Side-chain substitutions in a nanobody directed at a Bacillota acylphosphatase

The site on this acylphosphatase from Bacillota posed a problem of mixed chemistry. Hydrophobic side chains lay among mostly acidic ones on a helix and the neighbouring strand, so a binder had to cover nonpolar surface without burying charges unpaired. Variants of a 119-residue nanobody were compared in turn with the best design so far, termed the incumbent. All structures and binding effects described here, however plausible, were computed rather than measured.

Target sequence: MIRKHIRFYGWVQGVGFRWRARHAADLVGAVGWVRNESDGSVSMEIQGTEEEIDRVILMIEQGSYVRIESMDVRTVPTEPDEHGFRIR

Starting nanobody: DVQLVESGGGLVQAGGSLRLSCAASGFTVGDDLMYWGRQAPGKGREWVSGIIWREGFTAYASSVKGRFTISRDNAKNTLYLQMNNLKPEDTALYYCAKRKLARNNRIYWGQGTQVTVSS

Backbone model:
């Protein structure tokens, strides 16, 4: 069980990114949150296994209009009491 | 040095099939996200399919789902794209790419292999 903070850059806002992230996280059982940032990027914190997190990323990329050009990824402390995945 | 070398492109009639290969070298493809993308003349790059190498989980763009199959051969360090029922709109330069979920994450792209589908 790990938690990652990821900042996504590219064509990531206004393209269904946050809804895809929530759907994917719910399917794999990952918890966390996703939000749009004012600079056009998307921030996400996601907690699960490495495999669950990788699946969420791939399912987001499956979106027809989503185009992730780069990511800034770092491991952060887990939140053991967090439940569900929320759009912020 | 990371290298991704695509092959298997060519000219094919509509309805035909091709299998693309992407040979990876300079790294162990163990924890990578691997992709196929394509770019038609005058258009932006389109994501086609991806695979999580270690577990084999796959995903597809809606335009190719049911026609294309991504796979890998771990022993050969090689990514594949089986393309069936090809259409003229599939004509593009196809590249493979890799990405890691790590601090200095970046996308490495191959040089591409041309696929041309005639009607």
């Amino acid at each position: 069980m790990i938690r990652k903070h990821i900042r996504f850059y590219g064509w990531v806002q206004g393209v269904g990114f946050r809804w895809r992230a929530r759907h994917a996280a719910d399917l794999v059982g990952a918890v966390g949150w996703v939000r749009n940032e004012s600079d056009g990027s998307v921030s996400m914190e996601i907690q699960g296994t490495e495999e669950e997190i990788d699946r969420v990323i791939l399912m987001i990329e499956q979106g027809s209009y989503v185009r992730i050009e780069s990511m800034d990824v770092r491991t952060v402390p887990t939140e053991p009491d967090e439940h569900g995945f929320r759009i912020r | 040095d990371v290298q991704l070398v695509e092959s298997g492109g060519g000219l094919v009639q509509a309805g035909g099939s091709l299998r693309l290969s992407c040979a990876a070298s300079g790294f162990t493809v163990g924890d990578d996200l691997m992709y196929w993308g394509r770019q038609a003349p005058g258009k932006g790059r389109e994501w086609v399919s991806g695979i999580i190498w270690r577990e084999g989980f796959t995903a597809y763009a809606s335009s190719v789902k049911g026609r294309f199959t991504i796979s890998r051969d771990n022993a050969k360090n090689t990514l594949y794209l089986q393309m069936n029922n090809l259409k003229p709109e599939d004509t593009a330069l196809y590249y493979c790419a890799k990405r890691k979920l790590a601090r200095n994450n970046r996308i490495y792209w191959g040089q591409g292999t041309q696929v041309t589908v005639s009607s």

Numbering is sequential along each chain and follows no antibody scheme. Every substitution was in the nanobody.

The first mutant carried Arg54→Lys in CDR2, where the arginine only grazed target Glu51. All told, the variant was predicted to bind more weakly. It could not be placed reliably on the target, and so marginal an original contact did not explain the loss.

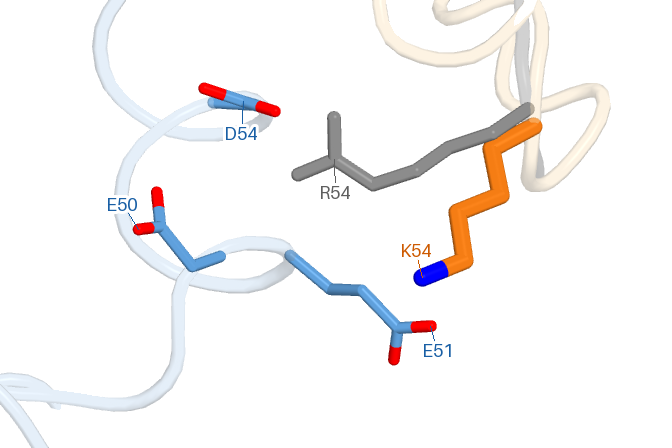
Arg54→Lys is shown near target Glu50, Glu51 and Asp54, with the old side chain gray, the new one orange and target residues blue. The close-ups each come from a single predicted structure, whose polar contacts are dashed; the discussion ignores those that don't recur across predictions.

Arg99→Lys altered a CDR3 residue that formed a salt bridge with target Glu61 and lay against target Met71. With lysine there, the modelled complex seemed more loosely bound, and its geometry was uncertain. Since the charge was conserved, the reach or flat guanidinium group of arginine may have mattered.

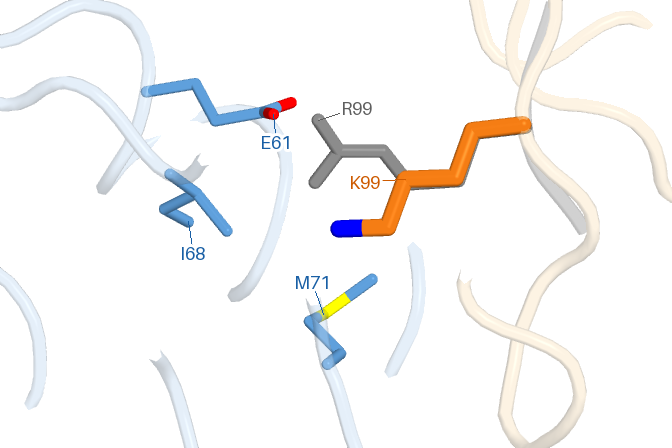
Arg99→Lys is overlaid on the earlier design's pose, with target Glu61, Ile68 and Met71.

Tyr35→Glu replaced a CDR1 ring that rested on target Glu61 and hydrogen-bonded to it. Against the incumbent, this mutant likely lost by a wide margin in predicted binding. No dependable structure emerged, but exchanging a hydrogen-bond donor for a carboxylate beside another carboxylate would plausibly be repulsive.

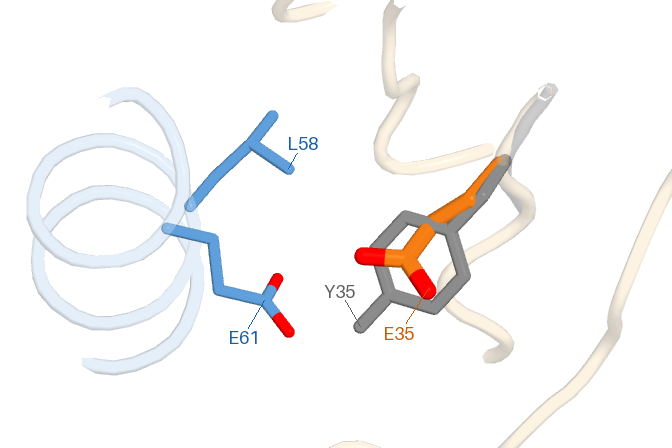
Tyr35→Glu is overlaid on the earlier design's pose, with target Leu58 and Glu61.

Leu33→Phe in CDR1 was paired with Ala102→Gly in CDR3. The leucine had contacted target Asp54, and the alanine had just reached target Val73. Our model estimated that the pair boosted binding, and this mutant became the incumbent. Phe33 spread across target Asp54, Ile57, Leu58 and Glu61, while Gly102 skimmed target Lys4, Asp54 and Val73. Binder Leu101 and Asn105 lost their packing against target Ile57 and Met71, respectively. Broader coverage of the helix may have outweighed those losses, although neither substitution was tested alone.

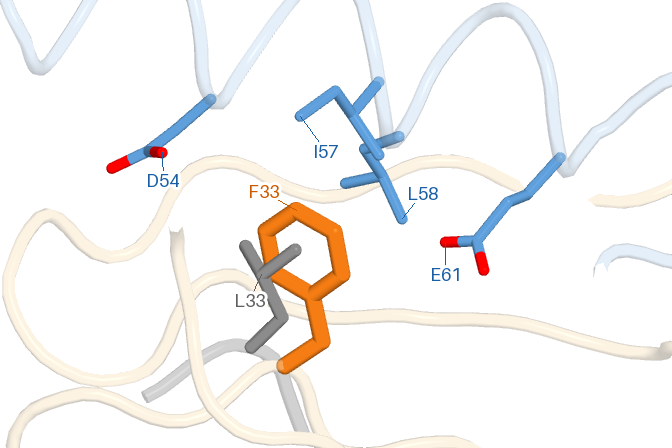
Leu33→Phe is shown with target Asp54, Ile57, Leu58 and Glu61.

The next mutant combined Ile52→Trp in CDR2 with Asn104→Arg in CDR3. On the target, the isoleucine had nestled against Asp54, Arg55 and Leu58, while the asparagine had touched Asp72 and hydrogen-bonded to the Val73 backbone. The upshot was far worse predicted binding. With no trustworthy pose, crowding by either larger side chain remained a conjecture.

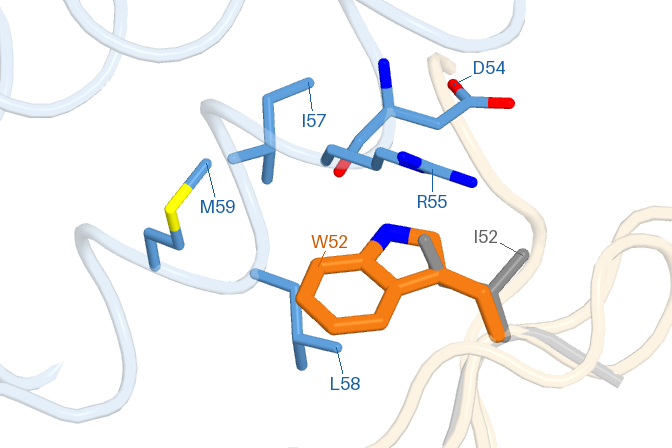
Ile52→Trp is overlaid on the earlier design's pose, with target Asp54, Arg55, Ile57, Leu58 and Met59.

Asn105→Ser shortened a CDR3 residue whose backbone hydrogen-bonded to that of target Met71. All told, the variant was predicted to bind far more strongly, and it was carried forward. Serine kept that bond and also packed against Met71. New main-chain hydrogen bonds joined binder Gly102 to target Val73 and binder Asn104 to target Met71, and the Asn104 backbone also bonded to target Asp72. The smaller side chain probably let the loop settle along the target strand.

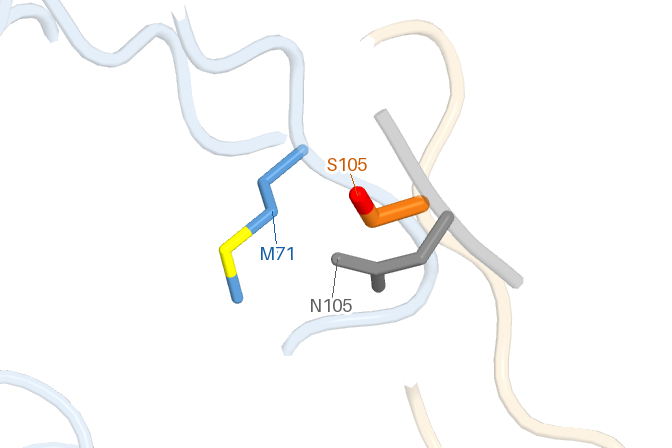
Asn105→Ser is shown with target Met71.

Ser105→His and Arg106→Ser changed adjacent CDR3 residues, which had lain against target Met71 and Ser70, respectively. With both substitutions, the modelled complex seemed much more loosely bound. Each new residue made only glancing contact with the strand, and the bonds from binder Gly102 to target Val73 and from binder Asn104 to target Asp72 disappeared. Contacts gained elsewhere by binder Arg45, Trp47 and Leu101 apparently could not offset the disturbed pairing.

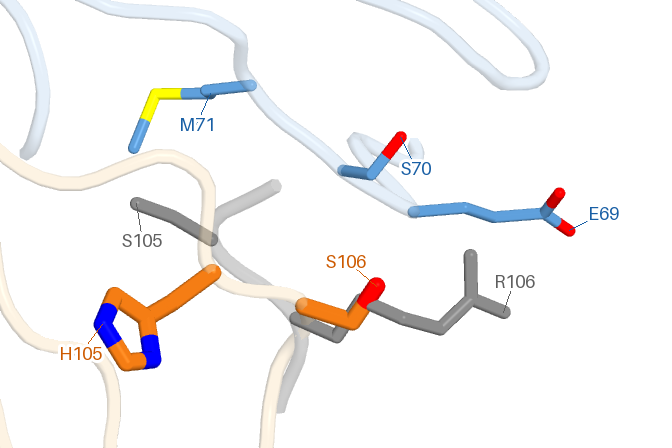
Ser105→His and Arg106→Ser are shown with target Glu69, Ser70 and Met71.

Ile107→Tyr enlarged a CDR3 residue at the fringe of target Ile68 and Glu69. Against the incumbent, it likely tied on predicted binding and was not retained. The tyrosine hydrogen-bonded to target Glu61, which binder Trp47 now also touched. Because binder Tyr35 and Arg99 already engaged that carboxylate, another partner may have added little.

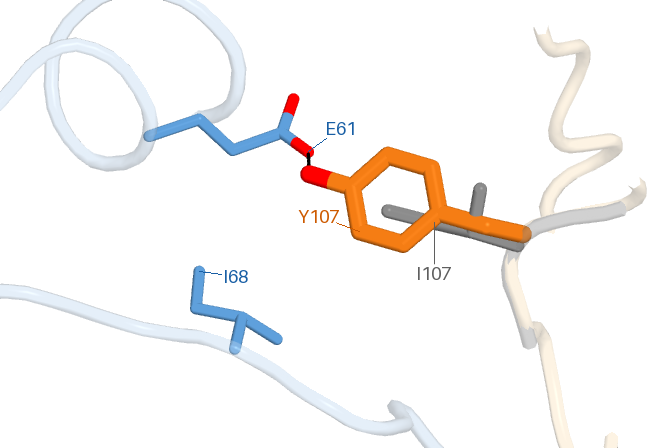
Ile107→Tyr is shown with target Glu61 and Ile68.

Tyr35→Arg was combined with Ala59→Leu in CDR2. The tyrosine had bonded to target Glu61, and the alanine had sat against target Leu58 and Gln62. Our model estimated that the pair greatly diminished binding. Leu59 kept the alanine's contacts and added target Met59, but Arg35 scarcely reached Glu61. As both an acid and a base at position 35 accompanied large losses, removal of the tyrosine was a plausible cause, though the leucine could have contributed.

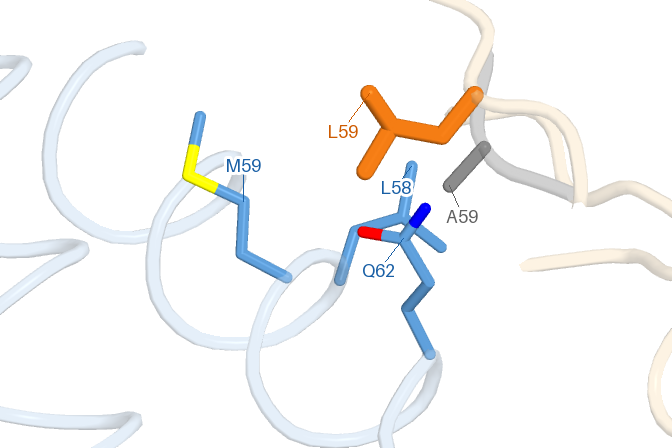
Ala59→Leu is shown with target Leu58, Met59 and Gln62.

Gly50→Val in CDR2 and Gly102→Arg in CDR3 added side chains where one glycine had brushed target Leu58 and the other had paired with the target Val73 backbone. In short, this variant was expected to bind far worse. Val50 met Leu58, and Arg102 touched target Glu50 and formed a salt bridge with target Asp54. However, the bond to Val73 was gone, and binder Phe33, Glu55 and Phe57 each lost some packing on the helix. Added bulk at either position may have shifted the nanobody.

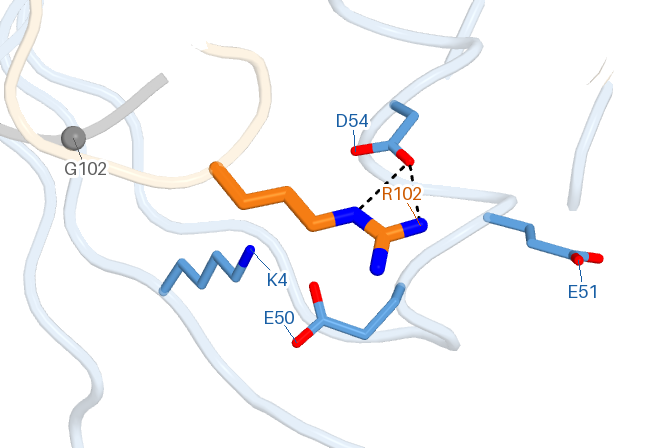
Gly102→Arg is shown with target Lys4, Glu50, Glu51 and Asp54, the old binder being overlaid on the new pose.

Ile52→Trp was next paired with Arg99→Val. The isoleucine had contacted target Asp54, Arg55 and Leu58, while the arginine had linked target Glu61, Met71 and the Ile68 backbone. All told, the variant was predicted to bind far more weakly, and its placement was unresolved. Both mutants containing Trp52 had now fared badly, but losing the arginine's salt bridge offered an equally reasonable explanation here.

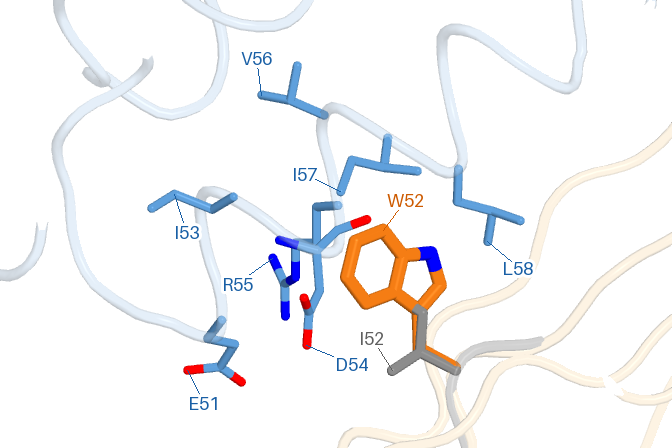
Ile52→Trp is overlaid on the earlier design's pose, with target residues including Asp54, Arg55, Ile57 and Leu58.

Gly50→Tyr and Glu55→Asp both fell in CDR2. The glycine had lain near target Leu58, and the glutamate had formed a salt bridge with target Arg55 while pressing against the like-charged target Glu51. With these substitutions, the modelled complex seemed far more loosely bound. Tyr50 contacted target Leu58, Glu61 and Gln62 and bonded to the Glu61 backbone, while Asp55 retained both charge interactions. Binder Trp47 and Phe57 lost contact with target Gln62 and Met59, respectively, suggesting that the ring displaced its neighbours, although its effect was not isolated.

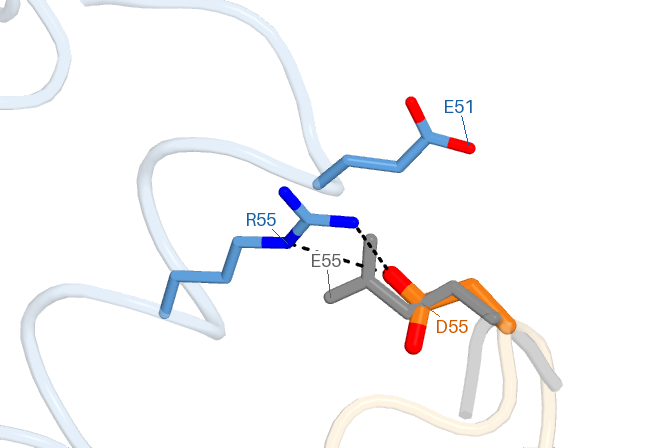
Glu55→Asp is shown with target Glu51 and Arg55.

Another CDR2 mutant carried Trp53→Pro and Glu55→Ser. The tryptophan had made no persistent target contact, whereas the glutamate had touched target Glu51 and Arg55. Against the incumbent, this pair likely won on predicted binding, and both substitutions were kept. Ser55 hydrogen-bonded to Glu51, and Pro53 lightly touched target Asp54. Relief of acid–acid repulsion may have been worth more than the lost salt bridge, although proline could also have helped by shaping the loop.

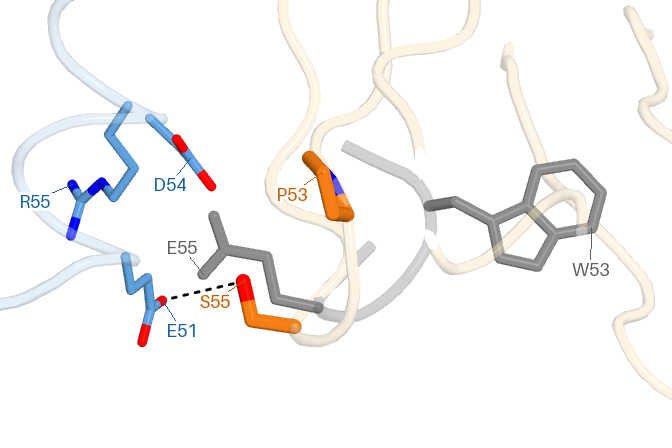
Glu55→Ser and Trp53→Pro are shown with target Glu51, Asp54 and Arg55.

Phe57→Ser removed a CDR2 ring from target Arg55 and Leu58, while Ser105→Lys lengthened the residue against target Met71. Our model estimated that the combination diminished binding. Ser57 and binder Phe33 both lost touch with Leu58, and Lys105 kept its backbone bond but no longer packed against Met71. New salt bridges from binder Arg54 to target Glu50 and Asp54 seemingly did not repay the lost nonpolar contact.

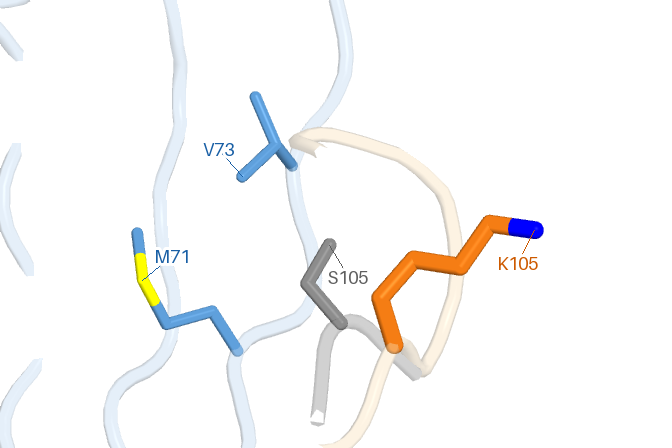
Ser105→Lys is shown with target Met71 and Val73.

Arg103→Trp replaced a CDR3 residue that only skirted target Met71, Asp72 and Val73. The net result was about the same predicted binding, so the incumbent stood. The indole rested on Asp72 with no other contacts changing, consistent with a peripheral, tolerant position.

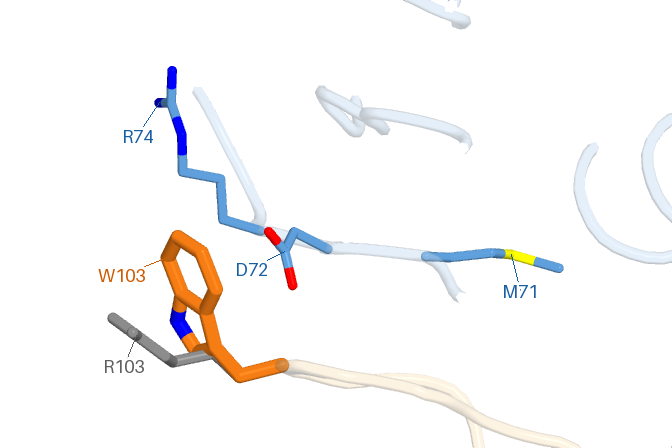
Arg103→Trp is shown with target Met71, Asp72 and Arg74.

Gly102→Ile and Ser105→Ile placed branched side chains at the CDR3 positions paired with target Val73 and Met71. All told, the variant was predicted to bind much more weakly. Ile105 kept its backbone bond and touched both residues, but position 102 lost its bond to Val73, and binder Asn104 lost its backbone bonds to target Met71 and Asp72. The extra bulk probably held the loop away from the strand.

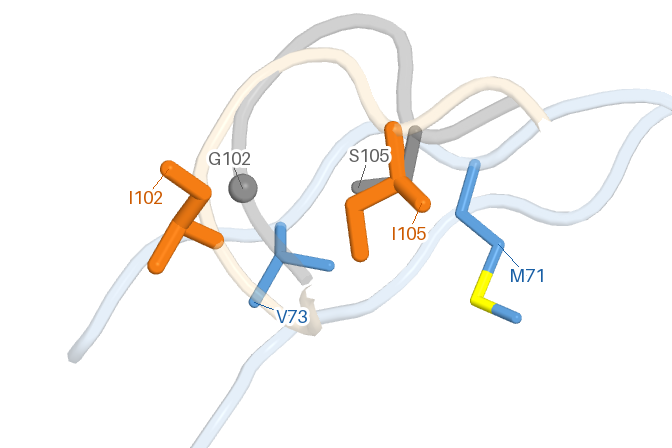
Ser105→Ile and Gly102→Ile are shown with target Met71 and Val73.

The best design overall carried Leu33→Phe, Trp53→Pro, Glu55→Ser, Ala102→Gly and Asn105→Ser. It was predicted to bind far better than the starting nanobody, and its interface was modelled with confidence.

Final nanobody: DVQLVESGGGLVQAGGSLRLSCAASGFTVGDDFMYWGRQAPGKGREWVSGIIPRSGFTAYASSVKGRFTISRDNAKNTLYLQMNNLKPEDTALYYCAKRKLGRNSRIYWGQGTQVTVSS

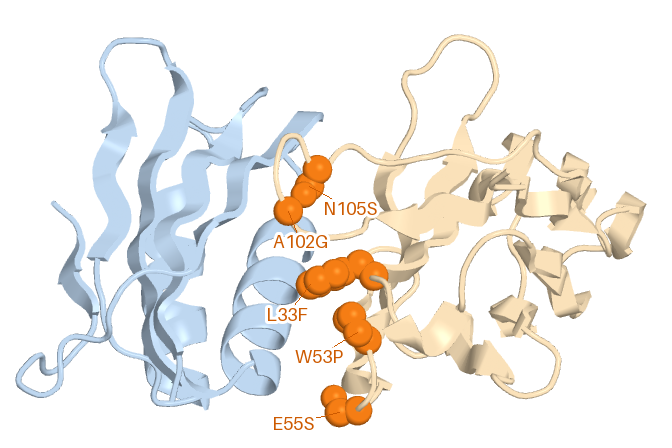
The whole final complex is shown with the target pale blue, the binder pale orange and side chains differing from the start as orange spheres.

The predictions favored a binder that engaged helix and strand together. On the helix, binder Phe33, Ile52, Phe57 and Ala59 supplied nonpolar cover around target Leu58, with framework Trp47 alongside on target Glu61 and Gln62. Glu61 was best served by tyrosine at binder position 35 and arginine at 99, where even lysine fell short. Arginine was also preferred to lysine at 54, for unclear reasons. Beside target Glu51, the preference was for a small, neutral hydrogen-bonding residue at binder position 55, tested only together with Pro53.

Along target Met71 to Val73, the predictions favored backbone pairing through binder Gly102, Asn104 and Ser105, with small residues at 102 and 105. They disfavored mutants that added bulk at those two positions or at 50 or 52, although that evidence came mostly from paired substitutions. Extra salt bridges and larger side chains brought no predicted benefit when the backbone pairing or the cover over target Leu58 was lost in exchange.